# A nanobody against the helix and strand surface of ParE

The nanobody studied here covers a surface of the *Parabacteroides* plasmid stabilization system protein ParE where helical segments lie beside a short stretch of strand. Aromatic and aliphatic side chains form a hydrophobic patch there, accompanied by acidic and other polar groups.

Target sequence: MNNGYNIEWSDQATLDFEEIVQFLFNIWGETIVRKFVRSVDNELIRISTFPYAFPASSLKTGIRRCVLSKFNTIYYQVKDQTIYIVTIHDNRSNPELLKKKL

Starting nanobody: QVQLQESGGGLVQAGGSLRLSCAASGTLFEFYAMGWYRQAPGKQREWVAGILPFGQTEYADFVKGRFTISRDNAKNTVFLQMNSLKPEDTAVYYCNRARRRSGNVDGPWGKGTQVTVSS

This is the structural model for those sequences.
């Protein structure tokens, strides 16, 4: 139960989530999509419960990262009582692309 | 492709309420942001409200506090509860897949449902 923090998704993070869902569905089908979504939901609960337990990102002050899988990492920021999801990043992509999103 | 069917519109007096429904087809409905849009005669279609995966909601300033968007993923349905309706809310209302406040939404569009608010 998340009693202390609201979760807000940036436009970029919403786009990222939908792109990953579409990709996984096209390649692997609905079962894999549902597993991915469940893992995102679980990690969002953990982030809202322990927002400072995850490592800070060295790429930008105030941004923290939560590794979702070997392929994806959730980047987020804690602002007052809000956890702002900045991007769900592809771990294998160019690091400069990530810096632009933060 | 998602097929969309809006319903629940009608004629109502100013200050009244309506509940719009949007039935969507498809297996991934629950994982996409959905939104309500409206188009008054001679005007461009504009974003009204959105609901993201995991339930986050967003509203255009002109309807904030009066409208509530919700979704029932088991039924592939999005709702728009419209309270304190004003004549300015008169329009055809459409639902569609949406990222956020953008009116830049790929089709297809449904036929919409007419909302008419009399003074």
């Amino acid at each position: 139960m998340n009693n202390g923090y609201n979760i807000e998704w940036s436009d970029q993070a919403t786009l990222d989530f939908e792109e990953i869902v579409q990709f996984l569905f096209n390649i692997w089908g609905e079962t894999i999509v549902r597993k991915f979504v469940r893992s995102v939901d679980n990690e969002l609960i953990r982030i809202s419960t322990f927002p400072y337990a995850f490592p800070a990102s060295s790429l930008k002050t105030g941004i923290r990262r939560c590794v979702l899988s070997k392929f994806n990492t959730i980047y987020y920021q804690v602002k007052d009582q809000t956890i702002y999801i900045v991007t769900i990043h592809d771990n294998r992509s160019n690091p400069e692309l990530l810096k632009k999103k933060l | 492709q998602v097929q969309l069917q809006e319903s629940g519109g009608g004629l109502v007096q100013a200050g009244g309420s309506l509940r719009l429904s949007c039935a969507a087809s498809g297996t991934l409905f629950e994982f996409y942001a959905m939104g309500w849009y409206r188009q008054a005669p001679g005007k461009q279609r504009e974003w009204v409200a959105g609901i993201l995966p995991f339930g986050q909601t967003e509203y255009a300033d002109f309807v904030k506090g009066r409208f509530t968007i919700s979704r029932d993923n088991a039924k592939n349905t999005v709702f728009l509860q419209m309270n304190s309706l004003k004549p300015e809310d008169t329009a055809v209302y459409y639902c569609n897949r949406a990222r956020r406040r953008s009116g830049n939404v790929d089709g297809p569009w449904g036929k919409g449902t007419q909302v008419t608010v009399s003074s």

All structures and binding outcomes described here are computed predictions, with no assay behind them. Residues are numbered sequentially along each chain, not by an antibody scheme. Each variant is built on and compared with the reference, the best design up to that point.

## Arg100Gly

Arg100, in the binder's CDR3 loop, forms a salt bridge with target Asp11. With glycine in its place, the nanobody is predicted to bind far worse. No reliable complex emerges, so the cause can only be inferred: glycine removes the charge pairing and may also loosen the loop.

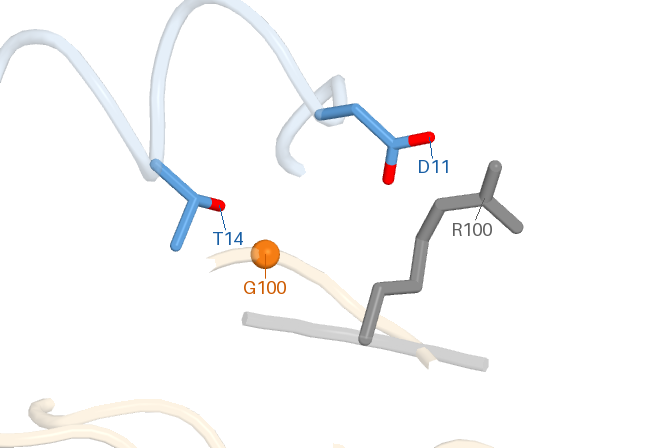
Arg100Gly laid onto the reference pose, with the old side chain in gray, the new residue in orange and target Asp11 and Thr14 in blue. Throughout, dashed lines are the polar contacts of just the one model drawn; the discussion ignores those that don't recur across predictions.

## Leu28Trp + Pro53Ser

Leu28 in CDR1 rests against target Phe25, and Pro53 in CDR2 against target Phe17. The double mutant underperforms severely in silico and cannot be placed with confidence. Tryptophan may be too bulky, or serine too polar and flexible, but the two effects cannot be separated.

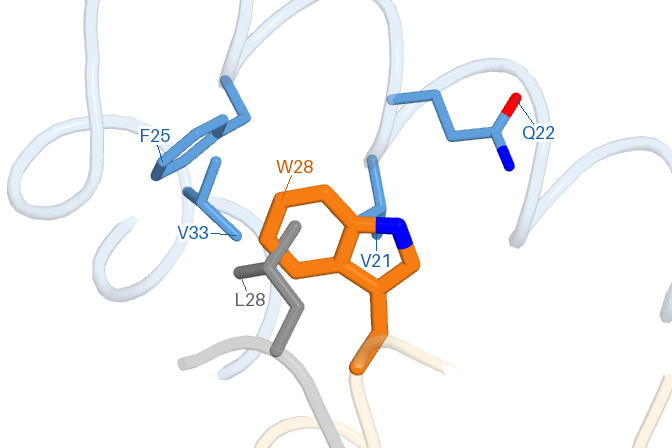
Leu28Trp beside target Val21, Gln22, Phe25 and Val33.

## Phe54Asp

The ring of CDR2 residue Phe54 lies among target Trp9, Phe17, Val37, Val40 and Asp41. Aspartate here makes a far poorer predicted binder, with no dependable binding mode. A carboxylate is probably costly to bury among hydrophobic groups, and target Asp41 may repel it.

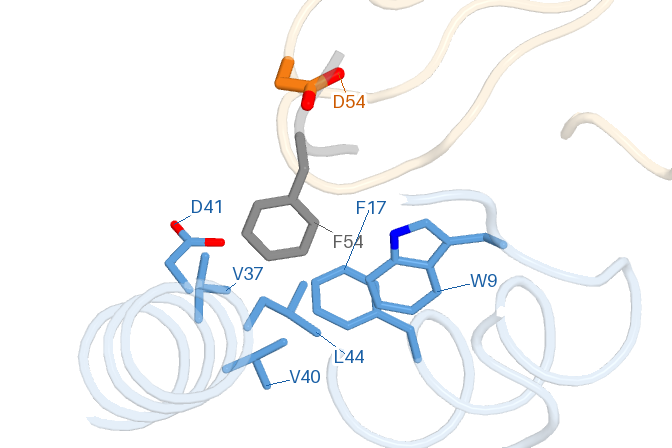
Phe54Asp among target Trp9, Phe17, Val37, Val40, Asp41 and Leu44.

## Glu30Pro + Ala33Thr

In CDR1, binder Glu30 forms a salt bridge with target Arg34, while the backbone of Ala33 hydrogen-bonds to target Glu18. This variant is predicted to bind better and becomes the reference.

Thr33 keeps the backbone bond and adds a side-chain hydrogen bond to Glu18, whereas Pro30 has no lasting target contact. Binder Leu28 now reaches target Val21, and Arg100 bonds to target Thr14 and the Ser10 backbone, although binder Gln56 stops packing against target Trp9. The added hydroxyl, a loop stiffened by proline, or both could account for the gain.

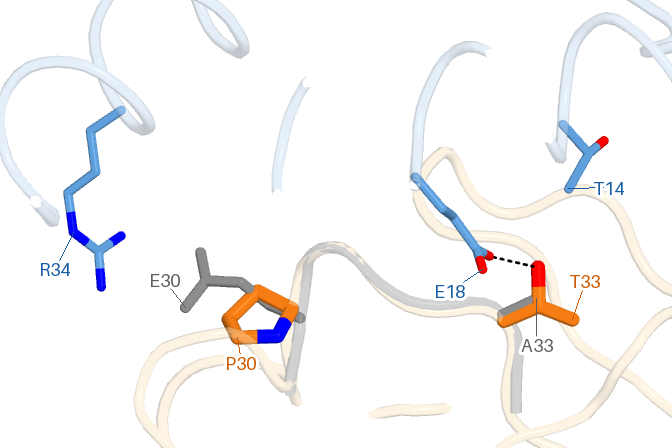
Glu30Pro and Ala33Thr with target Thr14, Glu18 and Arg34.

## Phe31Val + Phe54Gln

Phe31 in CDR1 touches target Val21, Val33, Arg34 and Val37, and binder Phe54 covers the adjoining patch around target Trp9 and Phe17. Predicted binding is far worse with both replaced, and the nanobody finds no convincing position. A small valine and a polar glutamine probably cover this hydrophobic surface poorly.

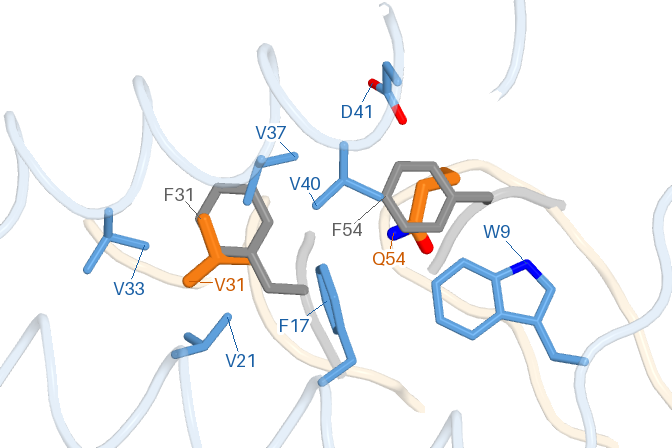
Phe31Val and Phe54Gln amid target residues including Trp9, Phe17, Val21, Val33 and Val37.

## Leu52Asn + Pro53Phe

These CDR2 neighbours meet target aromatic rings, Leu52 at Trp9 and Pro53 at Phe17. The variant underperforms the reference in silico. Phe53 contacts both rings, but Asn52 only grazes Trp9, and binder Phe54 loses target Val37 and Asp41. Despite some new contacts elsewhere, the larger residue at 53 may shift the loop unfavorably, though neither mutation is tested alone here.

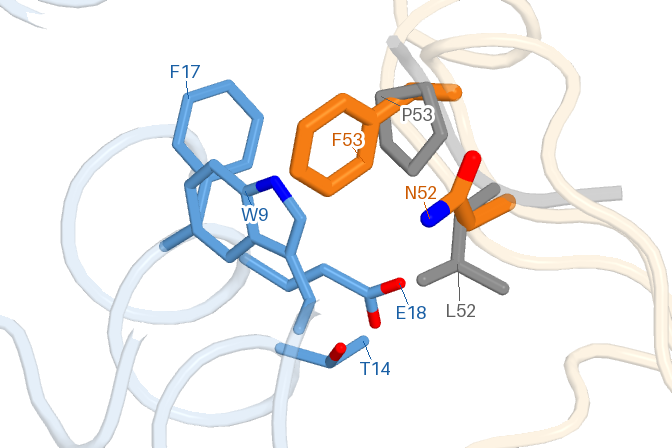
Leu52Asn and Pro53Phe near target Trp9, Thr14, Phe17 and Glu18.

## Leu52Asn + Arg101Gly

Binder Leu52 lies against target Trp9, and Arg101 in CDR3 forms a salt bridge with target Asp11. Mutating both yields a better predicted binder, which is carried forward as the reference.

Asn52 now packs against target Thr14 and hydrogen-bonds to it, while Gly101 makes no persistent contact. Binder Phe54 exchanges target Val37 and Val40 for Thr14, Gln56 regains target Trp9, and Phe31 leaves target Arg34. Asparagine may suit the threonine hydroxyl when Pro53 is retained, but the glycine could also contribute by relaxing CDR3.

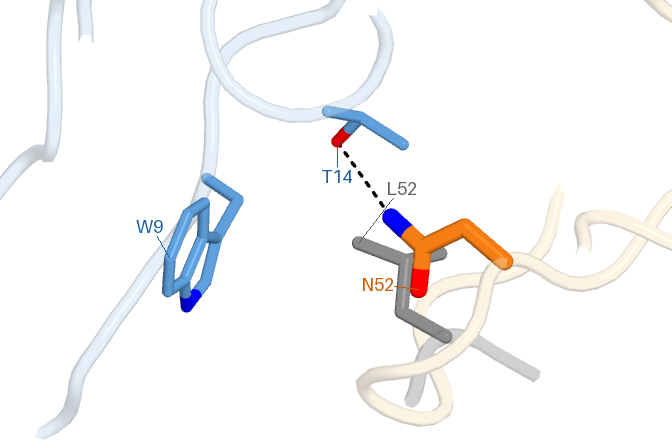
Leu52Asn beside target Trp9 and Thr14.

## Pro53Ala + Phe54Gly

Binder Pro53 contacts target Phe17, and Phe54 now spans target Trp9, Thr14 and Phe17. Trimmed at both positions, the nanobody is predicted to bind far worse and has no well-defined placement. The mutations remove much of the nonpolar surface of CDR2 and probably make the loop more mobile.

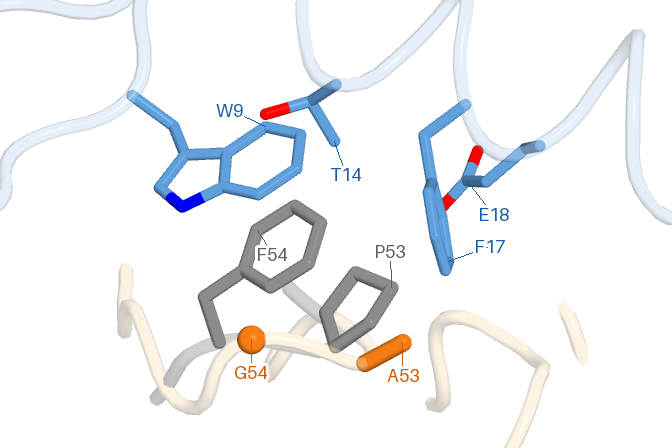
Pro53Ala and Phe54Gly with target Trp9, Thr14, Phe17 and Glu18.

## Phe31Tyr + Phe54Ser

In the reference, binder Phe31 sits among target Phe17, Val21, Val33 and Val37, with Phe54 against target Trp9, Thr14 and Phe17. This pair of mutations gives a much poorer predicted binder and no trustworthy complex. Burying the tyrosine hydroxyl may carry a cost, but losing the ring at 54 could be explanation enough.

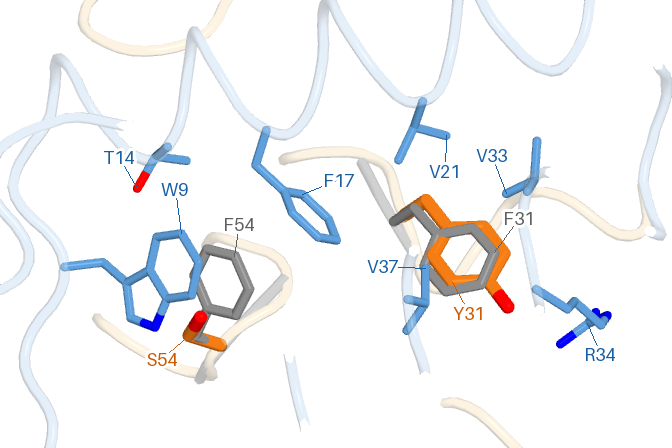
Phe31Tyr and Phe54Ser laid onto the reference pose, near target Trp9, Phe17, Val21, Val33 and Val37.

## Phe31Leu + Phe54Leu

Leucine replaces the same two binder rings, which share target Phe17, and keeps both positions hydrophobic. In silico the variant underperforms by a wide margin, and its binding mode is unresolved. Hydrophobicity alone therefore seems insufficient: at least one site appears to need the size or flat face of phenylalanine.

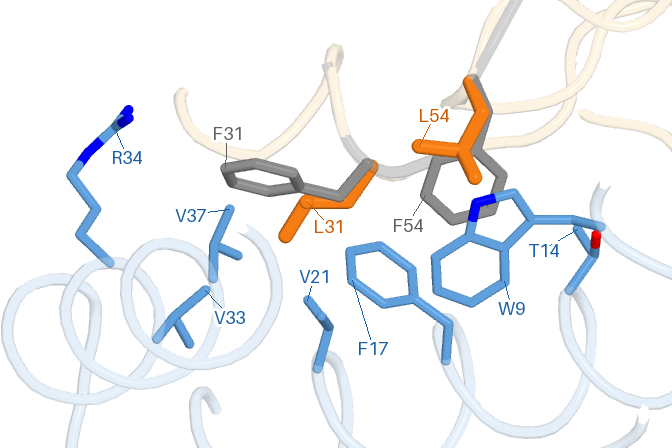
Phe31Leu and Phe54Leu overlaid on the reference pose, near target Trp9, Phe17, Val21, Val33 and Val37.

## Pro53Phe

Binder Pro53, which leans on target Phe17, is here mutated alone. The nanobody is predicted to bind far worse. Phe53 touches target Phe17 and Val37, but binder Phe31 loses Phe17, and Asn52 and Phe54 no longer pack against target Thr14. The new ring appears to gain its contacts at its neighbours' expense, and the backbone constraint of proline is also gone.

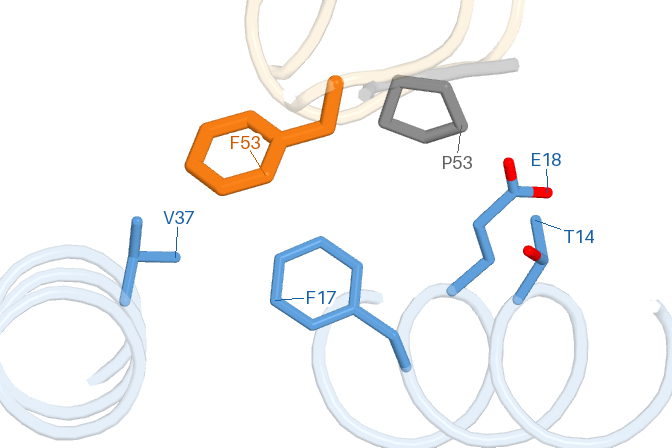
Pro53Phe among target Thr14, Phe17, Glu18 and Val37.

## Asn52His

Binder Asn52 both packs against and hydrogen-bonds to target Thr14. Histidine makes a poorer predicted binder. It preserves both interactions and adds target Trp9, yet binder Phe54 trades target Thr14 for Val37, and Phe31 loses target Phe17. The larger side chain may unsettle the aromatic packing, although with other CDR1 contacts gained, the explanation is not clear-cut.

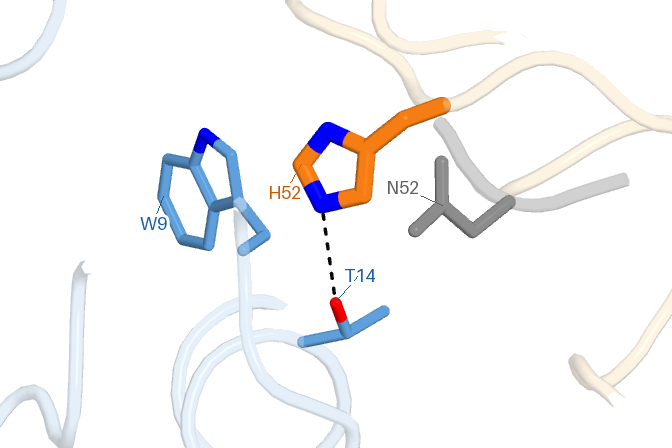
Asn52His next to target Trp9 and Thr14.

## Tyr32Arg + Phe54Val

Tyr32 in CDR1 hydrogen-bonds to target Gln22, while binder Phe54 covers target Trp9, Thr14 and Phe17. The variant underperforms heavily in silico. Arg32 keeps the bond to Gln22, but Val54 reaches only Trp9, and the salt bridge from binder Arg97 to target Glu18 disappears. Reduced packing at 54 is a plausible cause, though a cost from the new charge cannot be excluded.

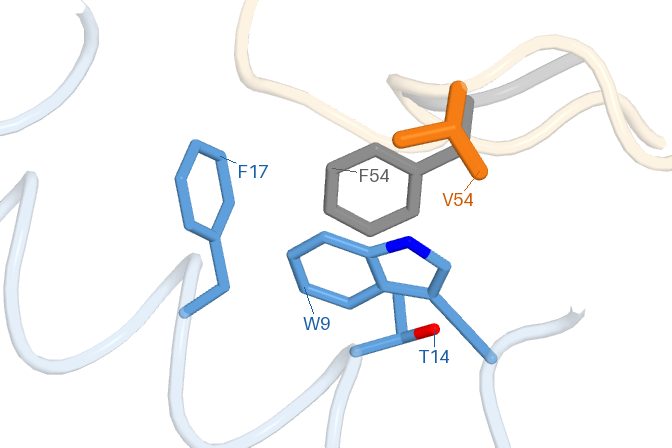
Phe54Val facing target Trp9, Thr14 and Phe17.

## Pro53Val

Valine, a nonpolar residue of similar size, replaces binder Pro53 against target Phe17. The result is a far poorer predicted binder. Val53 still touches Phe17, while binder Gln56 loses target Glu8 and Arg97 its salt bridge to target Glu18. These changes hardly explain so large a drop, which suggests that proline matters for the shape it imposes on CDR2.

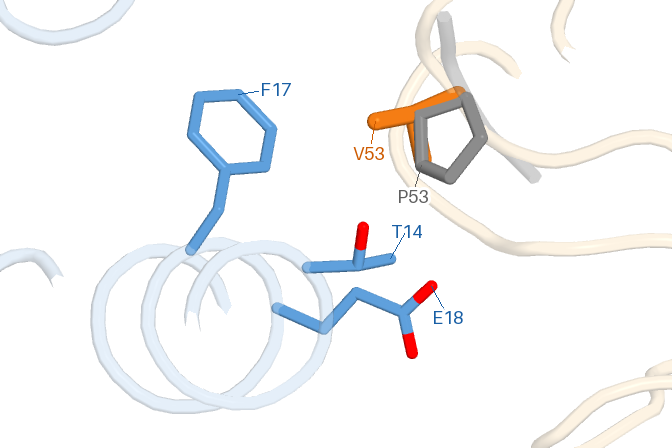
Pro53Val with target Thr14, Phe17 and Glu18.

## Tyr32Phe

Binder Tyr32, hydrogen-bonded to target Gln22, loses only its hydroxyl. This variant outperforms the reference in silico and takes its place. Phe32 packs against target Glu18, Val21 and Gln22, although binder Arg97 gives up its salt bridge to Glu18. With no hydroxyl to satisfy, the ring can probably settle more closely onto the helix.

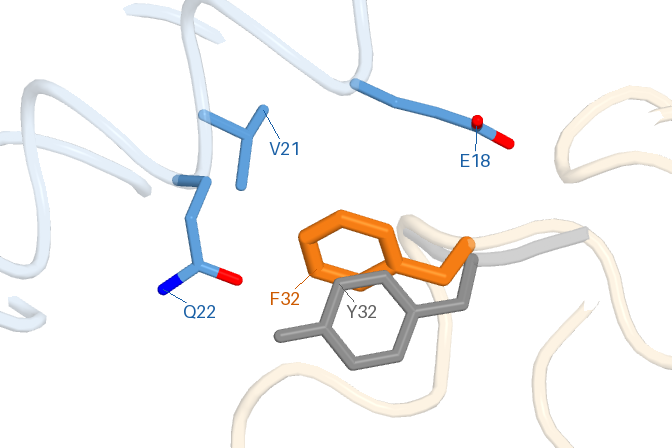
Tyr32Phe against target Glu18, Val21 and Gln22.

## Phe31Val + Arg97Leu

Binder Phe31 lies among target Phe17, Val21, Val33 and Val37, and Arg97 in CDR3 now hydrogen-bonds to target Gln22. The double mutant is predicted to bind much worse, with no credible bound arrangement. Valine may underfill the hydrophobic site, and the leucine side chain cannot hydrogen-bond, so either could be responsible.

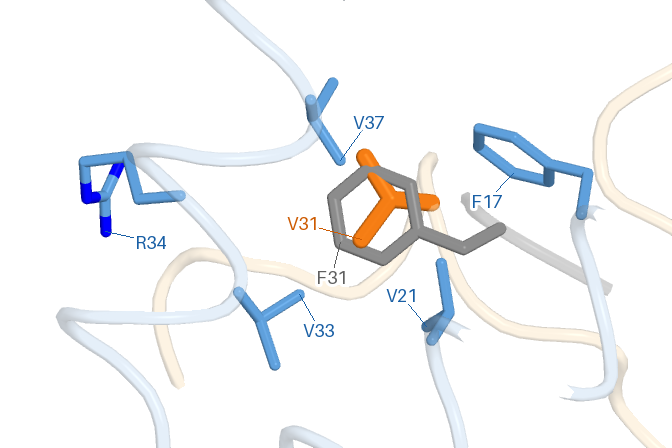
Phe31Val among target Phe17, Val21, Val33, Arg34 and Val37.

## Phe31Ile + Arg100Met

This variant changes binder Phe31, in its valine-lined site, together with Arg100, which packs against target Asp11 and pairs with its charge. It is a far poorer predicted binder, and its position on the target is uncertain. The loss of the ring, the charge or both probably underlies the result.

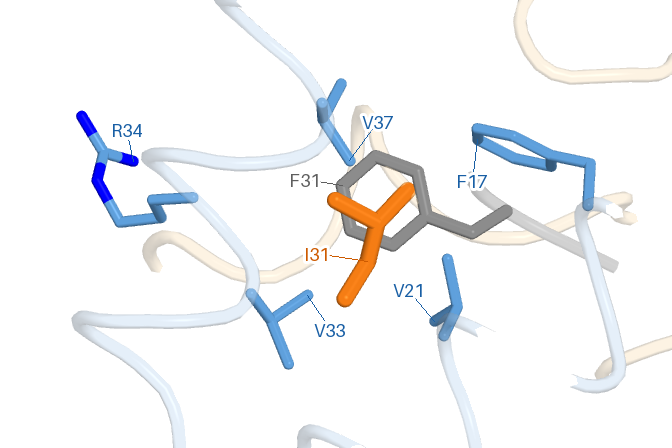
Phe31Ile near target Phe17, Val21, Val33, Arg34 and Val37.

## Thr33Leu

Binder Thr33 hydrogen-bonds to target Glu18 through both backbone and side chain. With leucine, the nanobody is predicted to bind worse. Leu33 retains the backbone bond and touches target Thr14, but the side-chain bond is lost. Binder Phe31 also loses target Phe17, and Phe32 loses target Val21 and Gln22. Contacts gained elsewhere apparently do not offset the missing hydroxyl and disturbed ring packing.

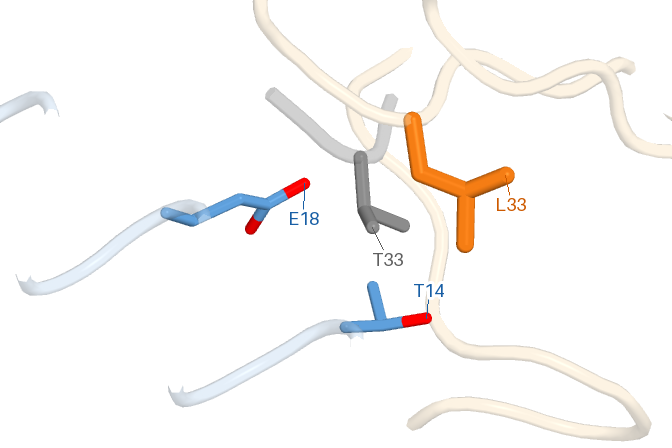
Thr33Leu beside target Thr14 and Glu18.

## Glu30Pro + Tyr32Phe + Ala33Thr + Leu52Asn + Arg101Gly

The best design overall combines these five mutations. It is predicted to bind far better than the starting nanobody, and its interface is modelled with confidence.

Final nanobody: QVQLQESGGGLVQAGGSLRLSCAASGTLFPFFTMGWYRQAPGKQREWVAGINPFGQTEYADFVKGRFTISRDNAKNTVFLQMNSLKPEDTAVYYCNRARRGSGNVDGPWGKGTQVTVSS

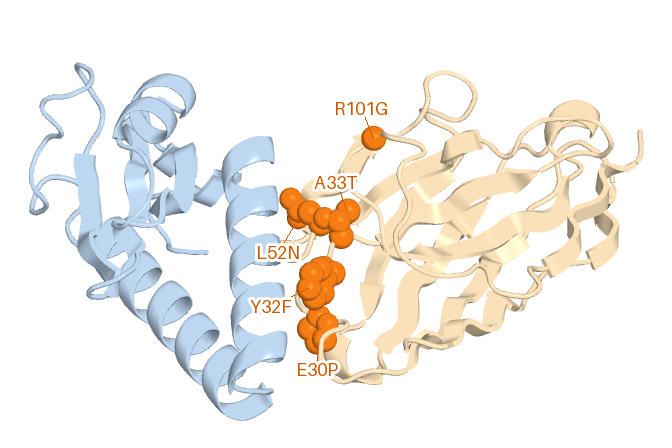
The whole final complex, with the target in pale blue, the binder in pale orange and side chains that differ from the start as orange spheres.

The predictions favor a hydrophobic centre in which binder Phe31, Pro53 and Phe54 converge on target Phe17. Phe31 extends to target Val21, Val33 and Val37, and Phe54 to target Trp9 and Thr14. Every variant altering these positions is a poorer predicted binder, although position 31 is never mutated alone. Nearby, phenylalanine is preferred to tyrosine at binder position 32, and Leu28 covers target Val21 and Phe25.

Around this centre, the predictions favor compact polar side chains: threonine over leucine at binder position 33, facing target Glu18, and asparagine over histidine at 52, facing target Thr14. Binder Arg100 is worth keeping opposite target Asp11, whereas the salt bridges of binder Glu30, Arg97 and Arg101 are each lost in a variant that improves. Binder Gln56 on the target strand, Arg99 on target Leu15 and Thr27 by target Glu30 and Arg34 also contribute contacts, but their preferences are untested.

The changes to avoid, on these predictions, are smaller or polar replacements for the central rings, substitution of Pro53, removal of the charge at 100, and added bulk at 33 or 52, where a new contact comes with lost packing for neighbouring residues.